Substitutions in a minibinder for an MmcQ-like protein

The target is an MmcQ-like protein from unclassified Chloroflexota.

Target sequence: MEFDDLNSFLLEKPGSKLEQPFGSEVLVYKVLGKMYALVSWQAQPLLISLKCDPQQALELRKRCPSIKPGYHLNKMHWNTVTLDNSIPDNELIAMINESFRLVVASMPKRLVRTLAEIAGKEKTQKKEEAGKNGSQTNLS

Starting binder sequence: MSRREEIERQIEEFIRSMQRKADQFLEDFLEGIESEELDEEQSEDYLQDFLDDLIFRKNIFLEQLLEQ

Predicted structure:
């Protein structure tokens, strides 16, 4: 997966916001202020760090040489994946979705409701920006 | 401003930034606990996610400071 496709996928997740702390070479993708993906976007091959269940993280590292303990991160809860084509794109997408799910699952219910509201507004705004608004009047 | 003074200023700004993040998190975490919206496992994960962010920011800050 190339960087542009990866970046687009990450930014389309509900409430996803991008930070670049201290102008670093690491792009940090957050949901309601919590990190769920970190990308070393200038690395060749690309590196992505993702939250993972600790037991599953150990299993993945045993099976996949491309998966290492999280770089600059908590080694128990984070893996760093080298995108060297040894991991299929559908498996990478699944790992990204699981990282996002784990981060949201830890949130208080209040924040989960806030995220659902944000996701609803983002969806409505995307429909309006897609440019076919002519039949929106008077309909619920 | 000397190099030493600039480095000191950067470190002070970093520390203050981390303190503000911690204060904001404390309010949010206390609210989640008081309202019983966080169980024990969620509380550990939620706090850990905050600590992971601080650790990452510290590591990046230190890396950049040592490169200049």
């Amino acid at each position: 997966m190339e960087f542009d496709d990866l970046n687009s996928f990450l930014l389309e997740k509900p409430g996803s916001k991008l930070e670049q702390p201290f102008g670093s070479e690491v792009l940090v993708y957050k949901v309601l202020g919590k990190m769920y993906a970190l990308v070393s976007w200038q690395a060749q091959p690309l590196l992505i760090s993702l939250k993972c269940d600790p037991q599953q993280a150990l299993e993945l590292r045993k099976r996949c040489p491309s998966i290492k303990p999280g770089y600059h991160l908590n080694k128990m809860h984070w893996n760093t994946v080298t995108l060297d084509n040894s991991i299929p794109d559908n498996e990478l997408i699944a790992m990204i979705n699981e990282s996002f799910r784990l981060v949201v699952a830890s949130m208080p219910k209040r924040l989960v409701r806030t995220l659902a509201e944000i996701a609803g507004k983002e969806k409505t705004q995307k429909k309006e920006e897609a440019g076919k608004n002519g039949s929106q009047t008077n309909l619920s | 401003m000397s190099r030493r003074e600039e480095i000191e200023r950067q470190i002070e700004e970093f520390i203050r930034s981390m303190q503000r993040k911690a204060d904001q998190f404390l309010e949010d975490f206390l609210e989640g606990i008081e309202s019983e919206e966080l169980d024990e496992e969620q509380s550990e994960d939620y706090l850990q996610d905050f600590l992971d962010d601080l650790i990452f920011r510290k590591n990046i800050f230190l890396e950049q400071l040592l490169e200049q």

All structures and outcomes here are computed predictions, and nothing has been measured in a laboratory.

The first mutant combines G32→A and D52→E. The binder's G32, in helix 1, grazes target R110, and D52, in helix 2, hydrogen-bonds to target N74 and W78. The pair is predicted to reduce affinity. A32 rests against target P108 and E52 keeps the hydrogen bonds, but binder Y46 loses contact with target M107. Neither substitution can be blamed separately, and the starting design stands.

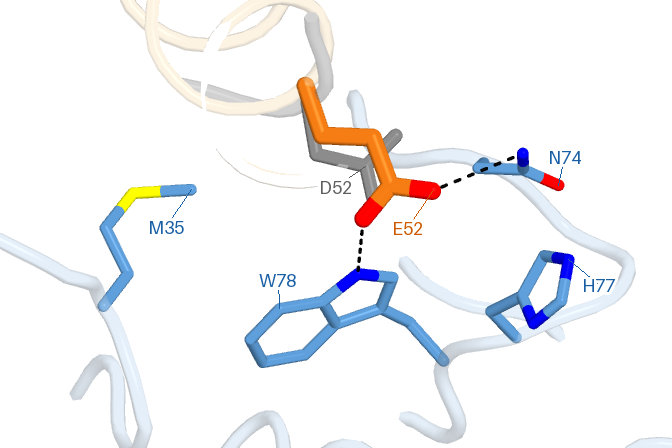
D52→E near target N74, H77 and W78, with the old side chain gray, the new one orange and the target blue. Each close-up shows one of several predicted models, with close polar atoms joined by dashes; the discussion ignores those that don't recur across predictions.

The next mutant carries D52→I, N59→A and F61→M, all in helix 2. Besides D52's bonds, the original contacts are N59's hydrogen bond to the backbone of target H72 and F61's ring against target F22. Compared with the starting design, this is predicted to be a much poorer binder. The model cannot place it reliably, perhaps because isoleucine and alanine side chains form no hydrogen bonds.

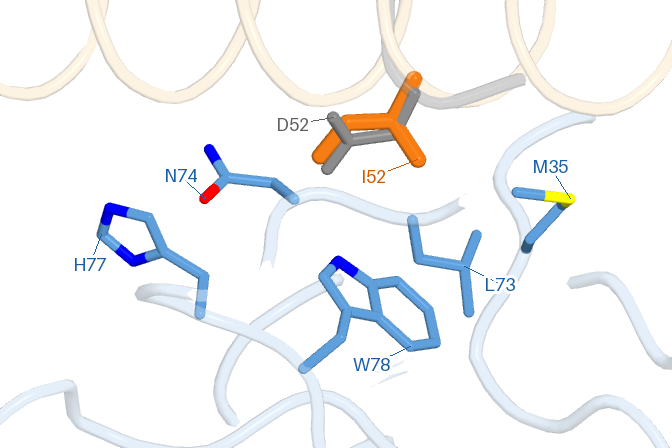
D52→I near target L73, N74, H77 and W78.

S35→N in helix 1 and E41→K in helix 2 replace residues with no lasting target contact. The predicted result is a gain in binding. Neither new residue engages the target, though binder Y46 now meets target S106 and D52 settles against target N74. The effect appears indirect, and the contacts do not explain it. Both substitutions are carried forward.

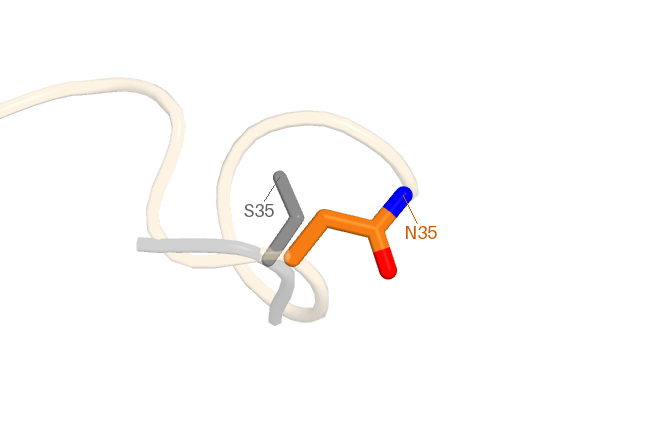
S35→N, with no target residue close enough to draw.

E31→G and I60→L come next. In helix 1, E31 forms a salt bridge with target R110; in helix 2, I60 lightly brushes target P21, F22, S24, V26 and H72. Predicted binding trails that of the best design so far. L60 fits against P21 and F22, but G31 loses R110. The missing bridge, or glycine's low helix propensity, may outweigh the added packing.

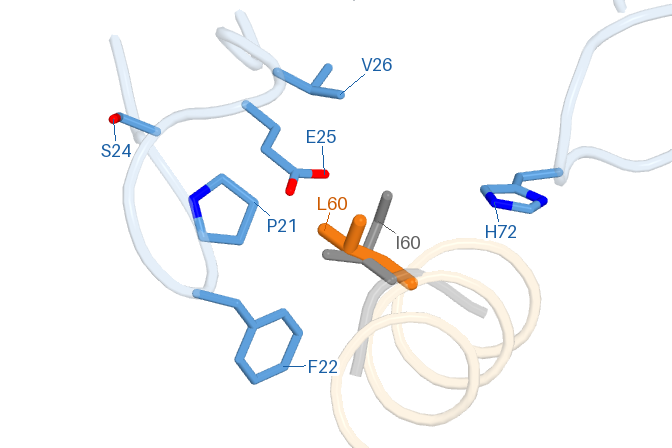
I60→L near target P21, F22, S24, V26 and H72.

D49→S and F56→H both alter helix 2. D49 pairs with target K51 and hydrogen-bonds to target S106, while F56 nestles among target V26, V28, M35, L38, H72 and L73. The combination is classed as lowering predicted affinity. S49 loses its bonds, and H56 retains only M35, L38 and L73. Serine is probably too short, and histidine too polar for a largely hydrophobic pocket, though their shares are unresolved.

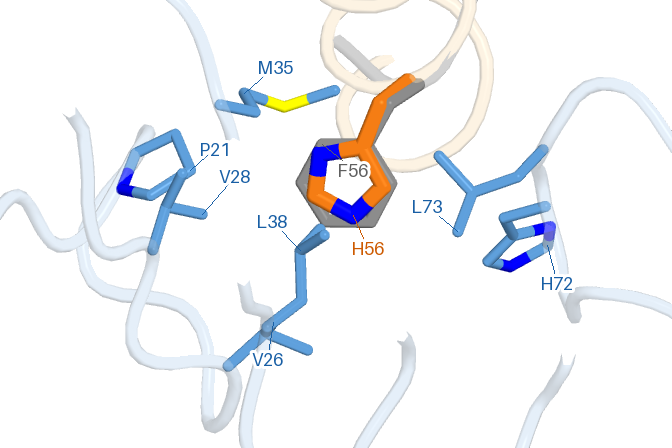
F56→H among target V26, V28, M35, L38, H72 and L73.

R57→Y is a single substitution in helix 2. The arginine forms a salt bridge with target E19 and touches target F22, but lies near the like charge of target K30. The change is predicted to make a better binder. Y57 hydrogen-bonds to E19 and K30 and lies against target P21, F22 and M35, while binder K21 takes up a salt bridge with E19. Tyrosine likely suits this mixed site because its ring covers nonpolar surface and its uncharged hydroxyl can both donate and accept hydrogen bonds. It is carried forward.

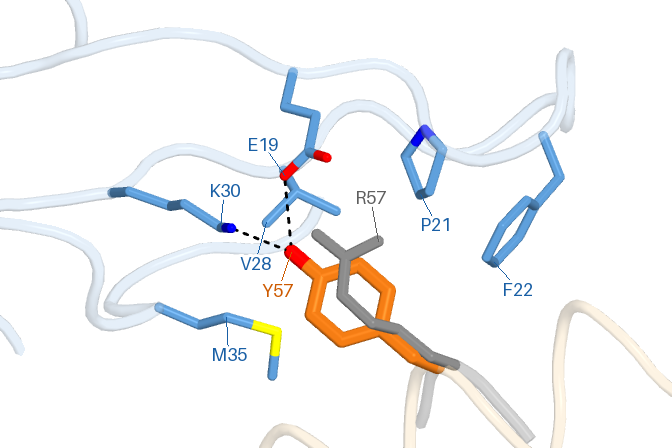
R57→Y near target E19, P21, F22, K30 and M35.

The following mutant has E37→Q and D53→E. From the loop between the helices, E37 lies along target P108, K109 and R110, bonding to the R110 backbone and pairing with target R113. D53, in helix 2, pairs with target K34 and bonds to the backbone of target M35. The prediction is essentially no change in binding. Q37 loses its salt bridge but bonds to the K109 and R110 backbone; E53 pairs with target K30 while nearing the like charge of target E19. These exchanges may cancel, and neither is kept.

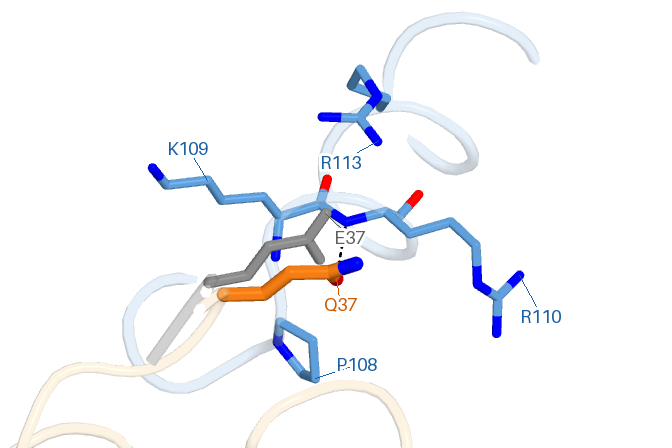
E37→Q near target P108, K109, R110 and R113.

D52→E and I60→L are now tried together, where D52 bonds to target N74 and I60 skims the surface around target F22. Computed binding resembles that of the best design so far. The longer E52 adds hydrogen bonds to target H77 and W78, and L60 contacts target P21, F22, S24 and V26, although binder F56 loses V26. More contacts need not improve a prediction, and the pair is set aside.

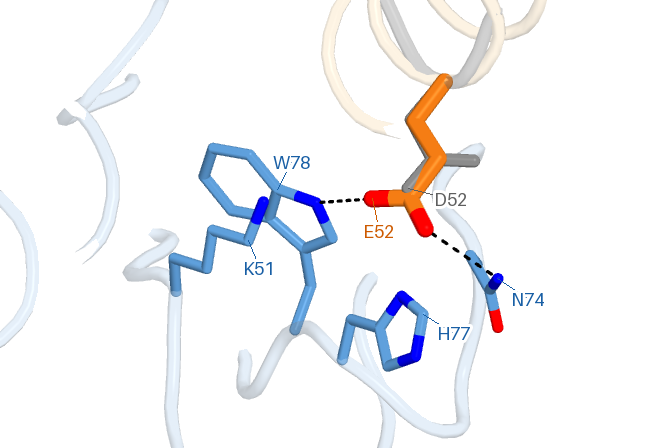
D52→E near target K51, N74, H77 and W78.

L38→F changes a binder loop residue that leans on target P108. It is predicted to be neutral for affinity. F38 meets the same proline and gains no partner, so the ring seems to offer little beyond leucine. L38 stays for now.

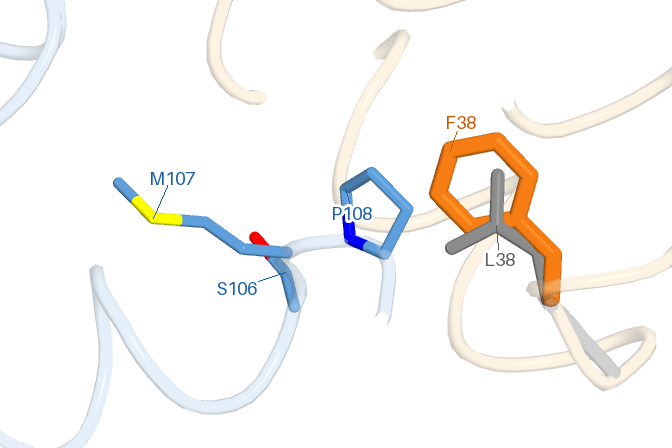
L38→F near target S106, M107 and P108.

Another mutant combines M18→T in helix 1 with D45→Y and D53→S in helix 2. M18 and D45 only graze target F22 and S106, respectively, whereas D53 bonds to target K34 and the M35 backbone. A much poorer binder than the best design so far is predicted. T18 has no stable contact, Y45 reaches target H77, and S53 touches M35 without either bond. Those lost bonds plausibly contribute, though the other substitutions may too.

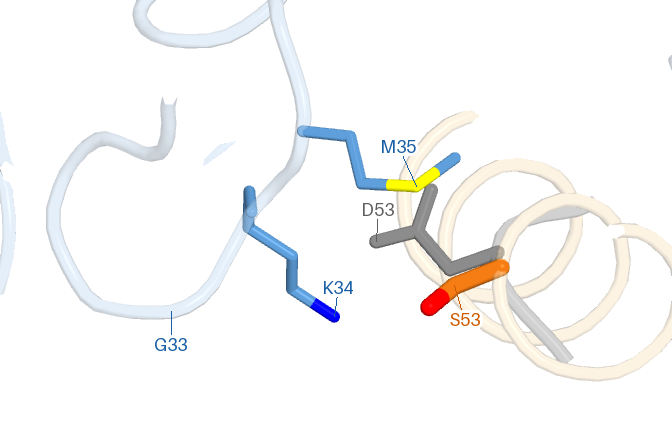
D53→S near target G33, K34 and M35.

E31→G returns with D49→N and Q64→E. E31 pairs with target R110, D49 bonds to target K51 and S106, and Q64, late in helix 2, touches target S24. The predicted effect on binding is negligible, and none is kept. G31 gives up its salt bridge, N49 hydrogen-bonds to K51 and S106, and E64 stays against S24. The R110 bridge thus looks dispensable here, which weakens it as an explanation for the earlier E31→G result.

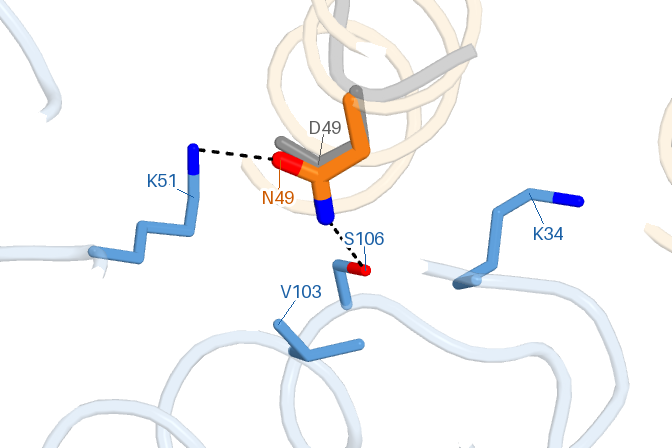
D49→N near target K34, K51, V103 and S106.

F14→V, Y46→Q and F50→S each remove an aromatic ring. F14, in helix 1, contacts target F22; in helix 2, Y46 covers target S106, M107 and P108, and F50 brushes target K34. Modelled binding falls far behind that of the best design so far. V14 still meets F22 and S50 hydrogen-bonds to K34, but Q46 makes only glancing contact. Losing the broad tyrosine face is a likely cost, although the phenylalanines may also support the binder's fold.

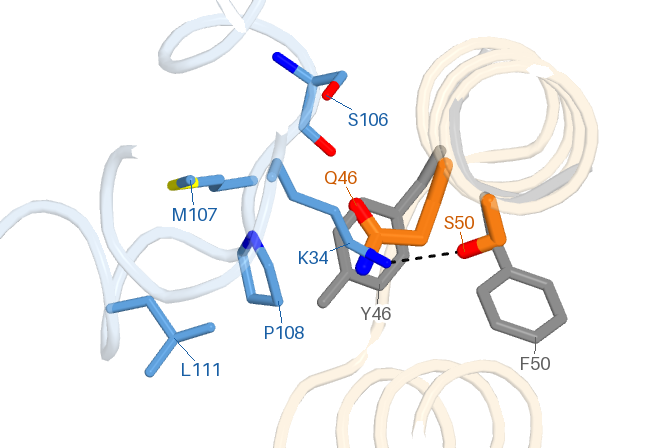
Y46→Q and F50→S near target K34, S106, M107 and P108.

E37→R reverses the charge of the loop residue that lies along target P108 to R110 and pairs with target R113. Its predicted effect on affinity is neutral. R37 leaves the interface, but the binder's neighboring E36 moves against P108 and K109 and bonds to the K109 backbone. The loop apparently compensates with another glutamate. E37 is retained.

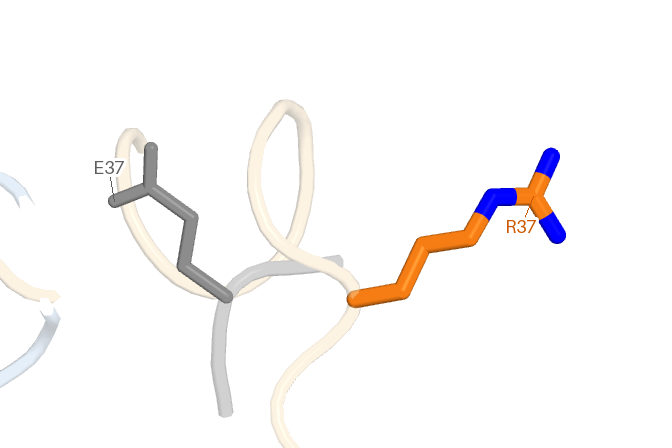
E37→R, with the old binder laid onto the new pose and no target residue close enough to draw.

L38→F and I60→L are next joined by I55→E in helix 2. Binder L38 rests on target P108, I55 grazes target H72, and I60 skims the surface around target F22. The trio is predicted to improve on the best design so far. F38 keeps P108, E55 remains marginal, and L60 settles against target P21, F22 and S24. The other two substitutions have appeared without benefit, so E55 or the combination may matter, but the contacts do not show how. All three are carried forward.

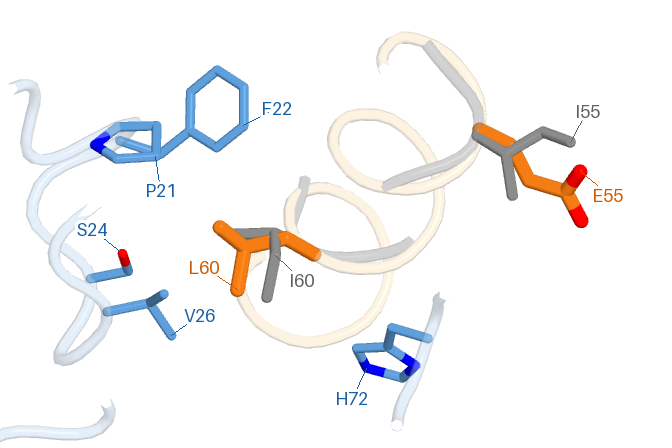
I60→L and I55→E near target P21, F22, S24, V26 and H72.

D49→N is then paired with Q64→M, replacing the partner of target K51 and S106 and the residue touching target S24. No real change in binding is predicted. N49 hydrogen-bonds to both partners, and M64 extends to target F22. That extra nonpolar contact seems to add little, and neither substitution is kept.

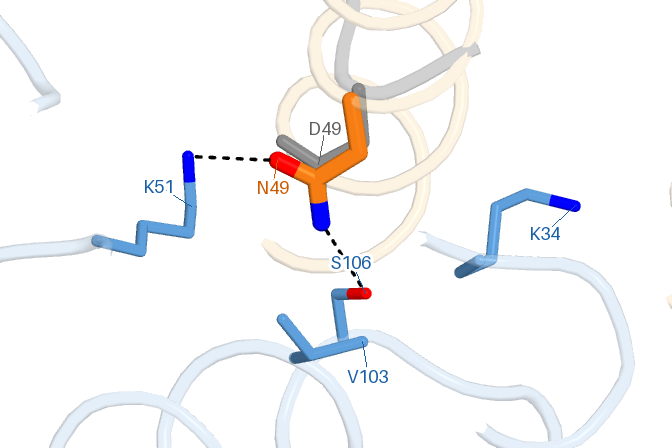
D49→N near target K34, K51, V103 and S106.

D49→N alone removes the charge that pairs with target K51, beside the hydrogen bond to target S106. Expected binding matches that of the best design so far, which stays as it is. N49 hydrogen-bonds to both residues. Since serine reached neither properly, polar reach probably matters more here than charge.

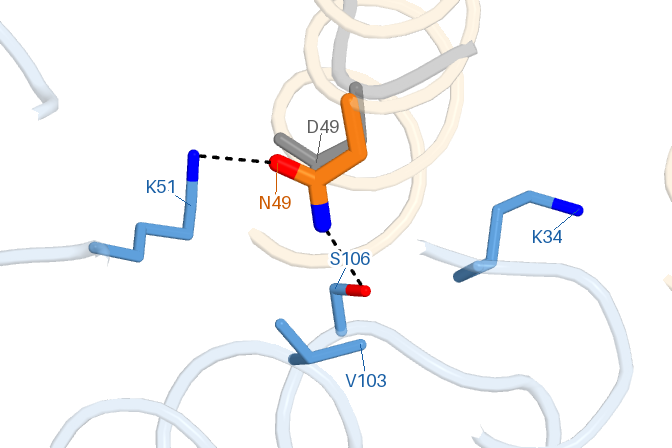
D49→N on its own, near target K34, K51 and S106.

A further mutant carries F38→Q, Y46→S and N59→S. F38 rests on target P108, Y46 spans target K34 and S106 to P108, and N59 bonds to the backbone of target H72. The set is predicted to reduce affinity sharply. Q38 and S59 still touch their partners, but the H72 hydrogen bond disappears and S46 scarcely reaches the target. This again suggests a need for the ring at 46, without isolating it.

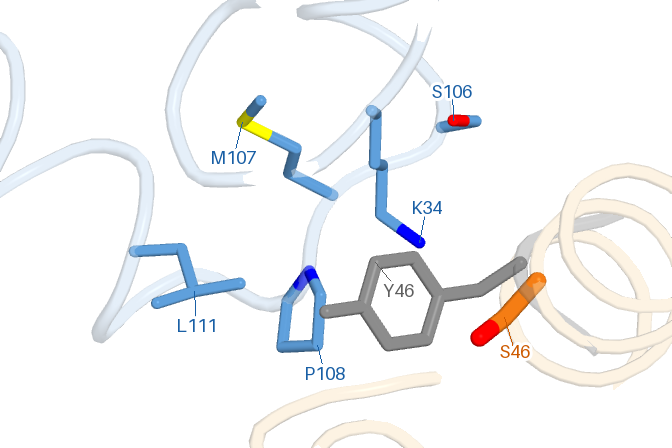
Y46→S near target K34, S106, M107 and P108.

S17→E, E37→V and Y57→F are tried together. S17, in helix 1, grazes target F22, E37 lies along target P108 to R110, and Y57 bonds to target E19 and K30. The mutant is predicted to bind far less well than the best design so far. E17 and V37 make no lasting contact, and F57 keeps only target P21 and F22. Because losing E37's contacts was tolerated before, the missing hydroxyl is a reasonable suspect, though this time binder E36 does not step in.

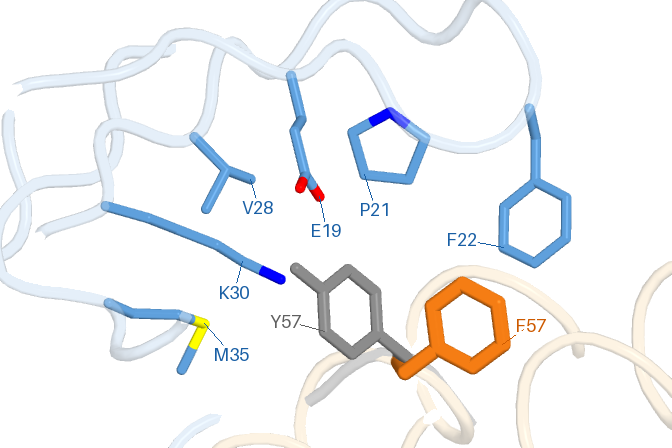
Y57→F near target E19, P21, F22, K30 and M35.

F38→W, D45→E and D53→N replace residues that respectively rest on target P108, graze target S106 and bond to the backbone of target M35. The predicted outcome is a loss of binding strength. W38 and N53 preserve their contacts and E45 has no stable one, while binder E37 loses P108 and target R110 and E36 moves in. Tryptophan may disturb the loop, but E37→R produced a similar shift without penalty, so the cause is unclear.

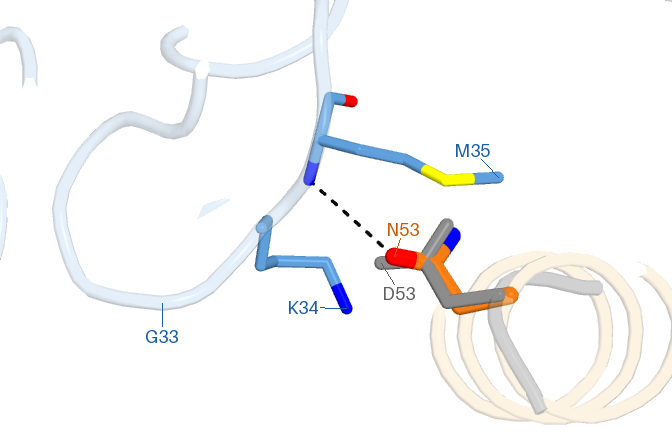
D53→N near target G33, K34 and M35.

The best design overall carries S35→N, L38→F, E41→K, I55→E, R57→Y and I60→L. It has a confidently modelled interface and is predicted to bind far better than the starting design.

Final binder sequence: MSRREEIERQIEEFIRSMQRKADQFLEDFLEGIENEEFDEKQSEDYLQDFLDDLEFYKNLFLEQLLEQ

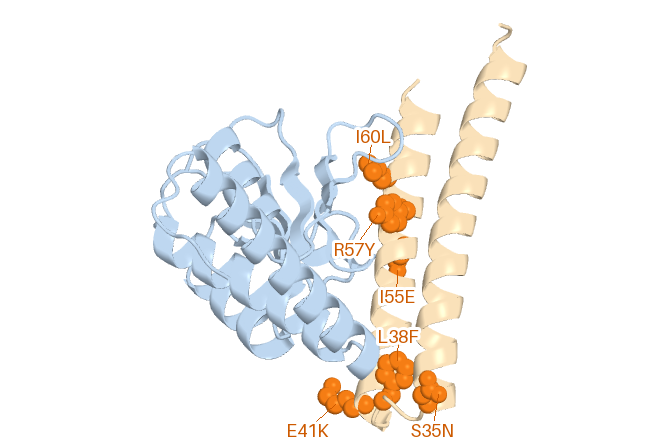
The final complex, with the target pale blue, the binder pale orange and the substituted side chains as orange spheres.

The predictions favor an interface carried mainly by aromatic residues on binder helix 2. The clearest preference is for tyrosine over arginine at 57, bonding to target E19 and K30 while covering P21, F22 and M35. They also favor phenylalanine at 56, against target M35, L38, H72 and L73, and tyrosine at 46, across target K34 and S106 to P108, although these were changed only in combinations. Binder F14, L60 and F61 add nonpolar contact around target F22.

Around these, the predictions favor polar side chains with enough reach: aspartate or asparagine at 49 for target K51 and S106, aspartate or glutamate at 52 for target N74 and at 53 beside target M35, and asparagine at 59 for the target H72 backbone. The salt bridges from binder 31 and 37 appear negotiable. What they suggest avoiding is a positive charge at 57, the loss of the hydroxyl there, small or nonaromatic residues at 46, histidine at 56, and side chains at 49, 52, 53 and 59 that cannot keep their hydrogen bonds.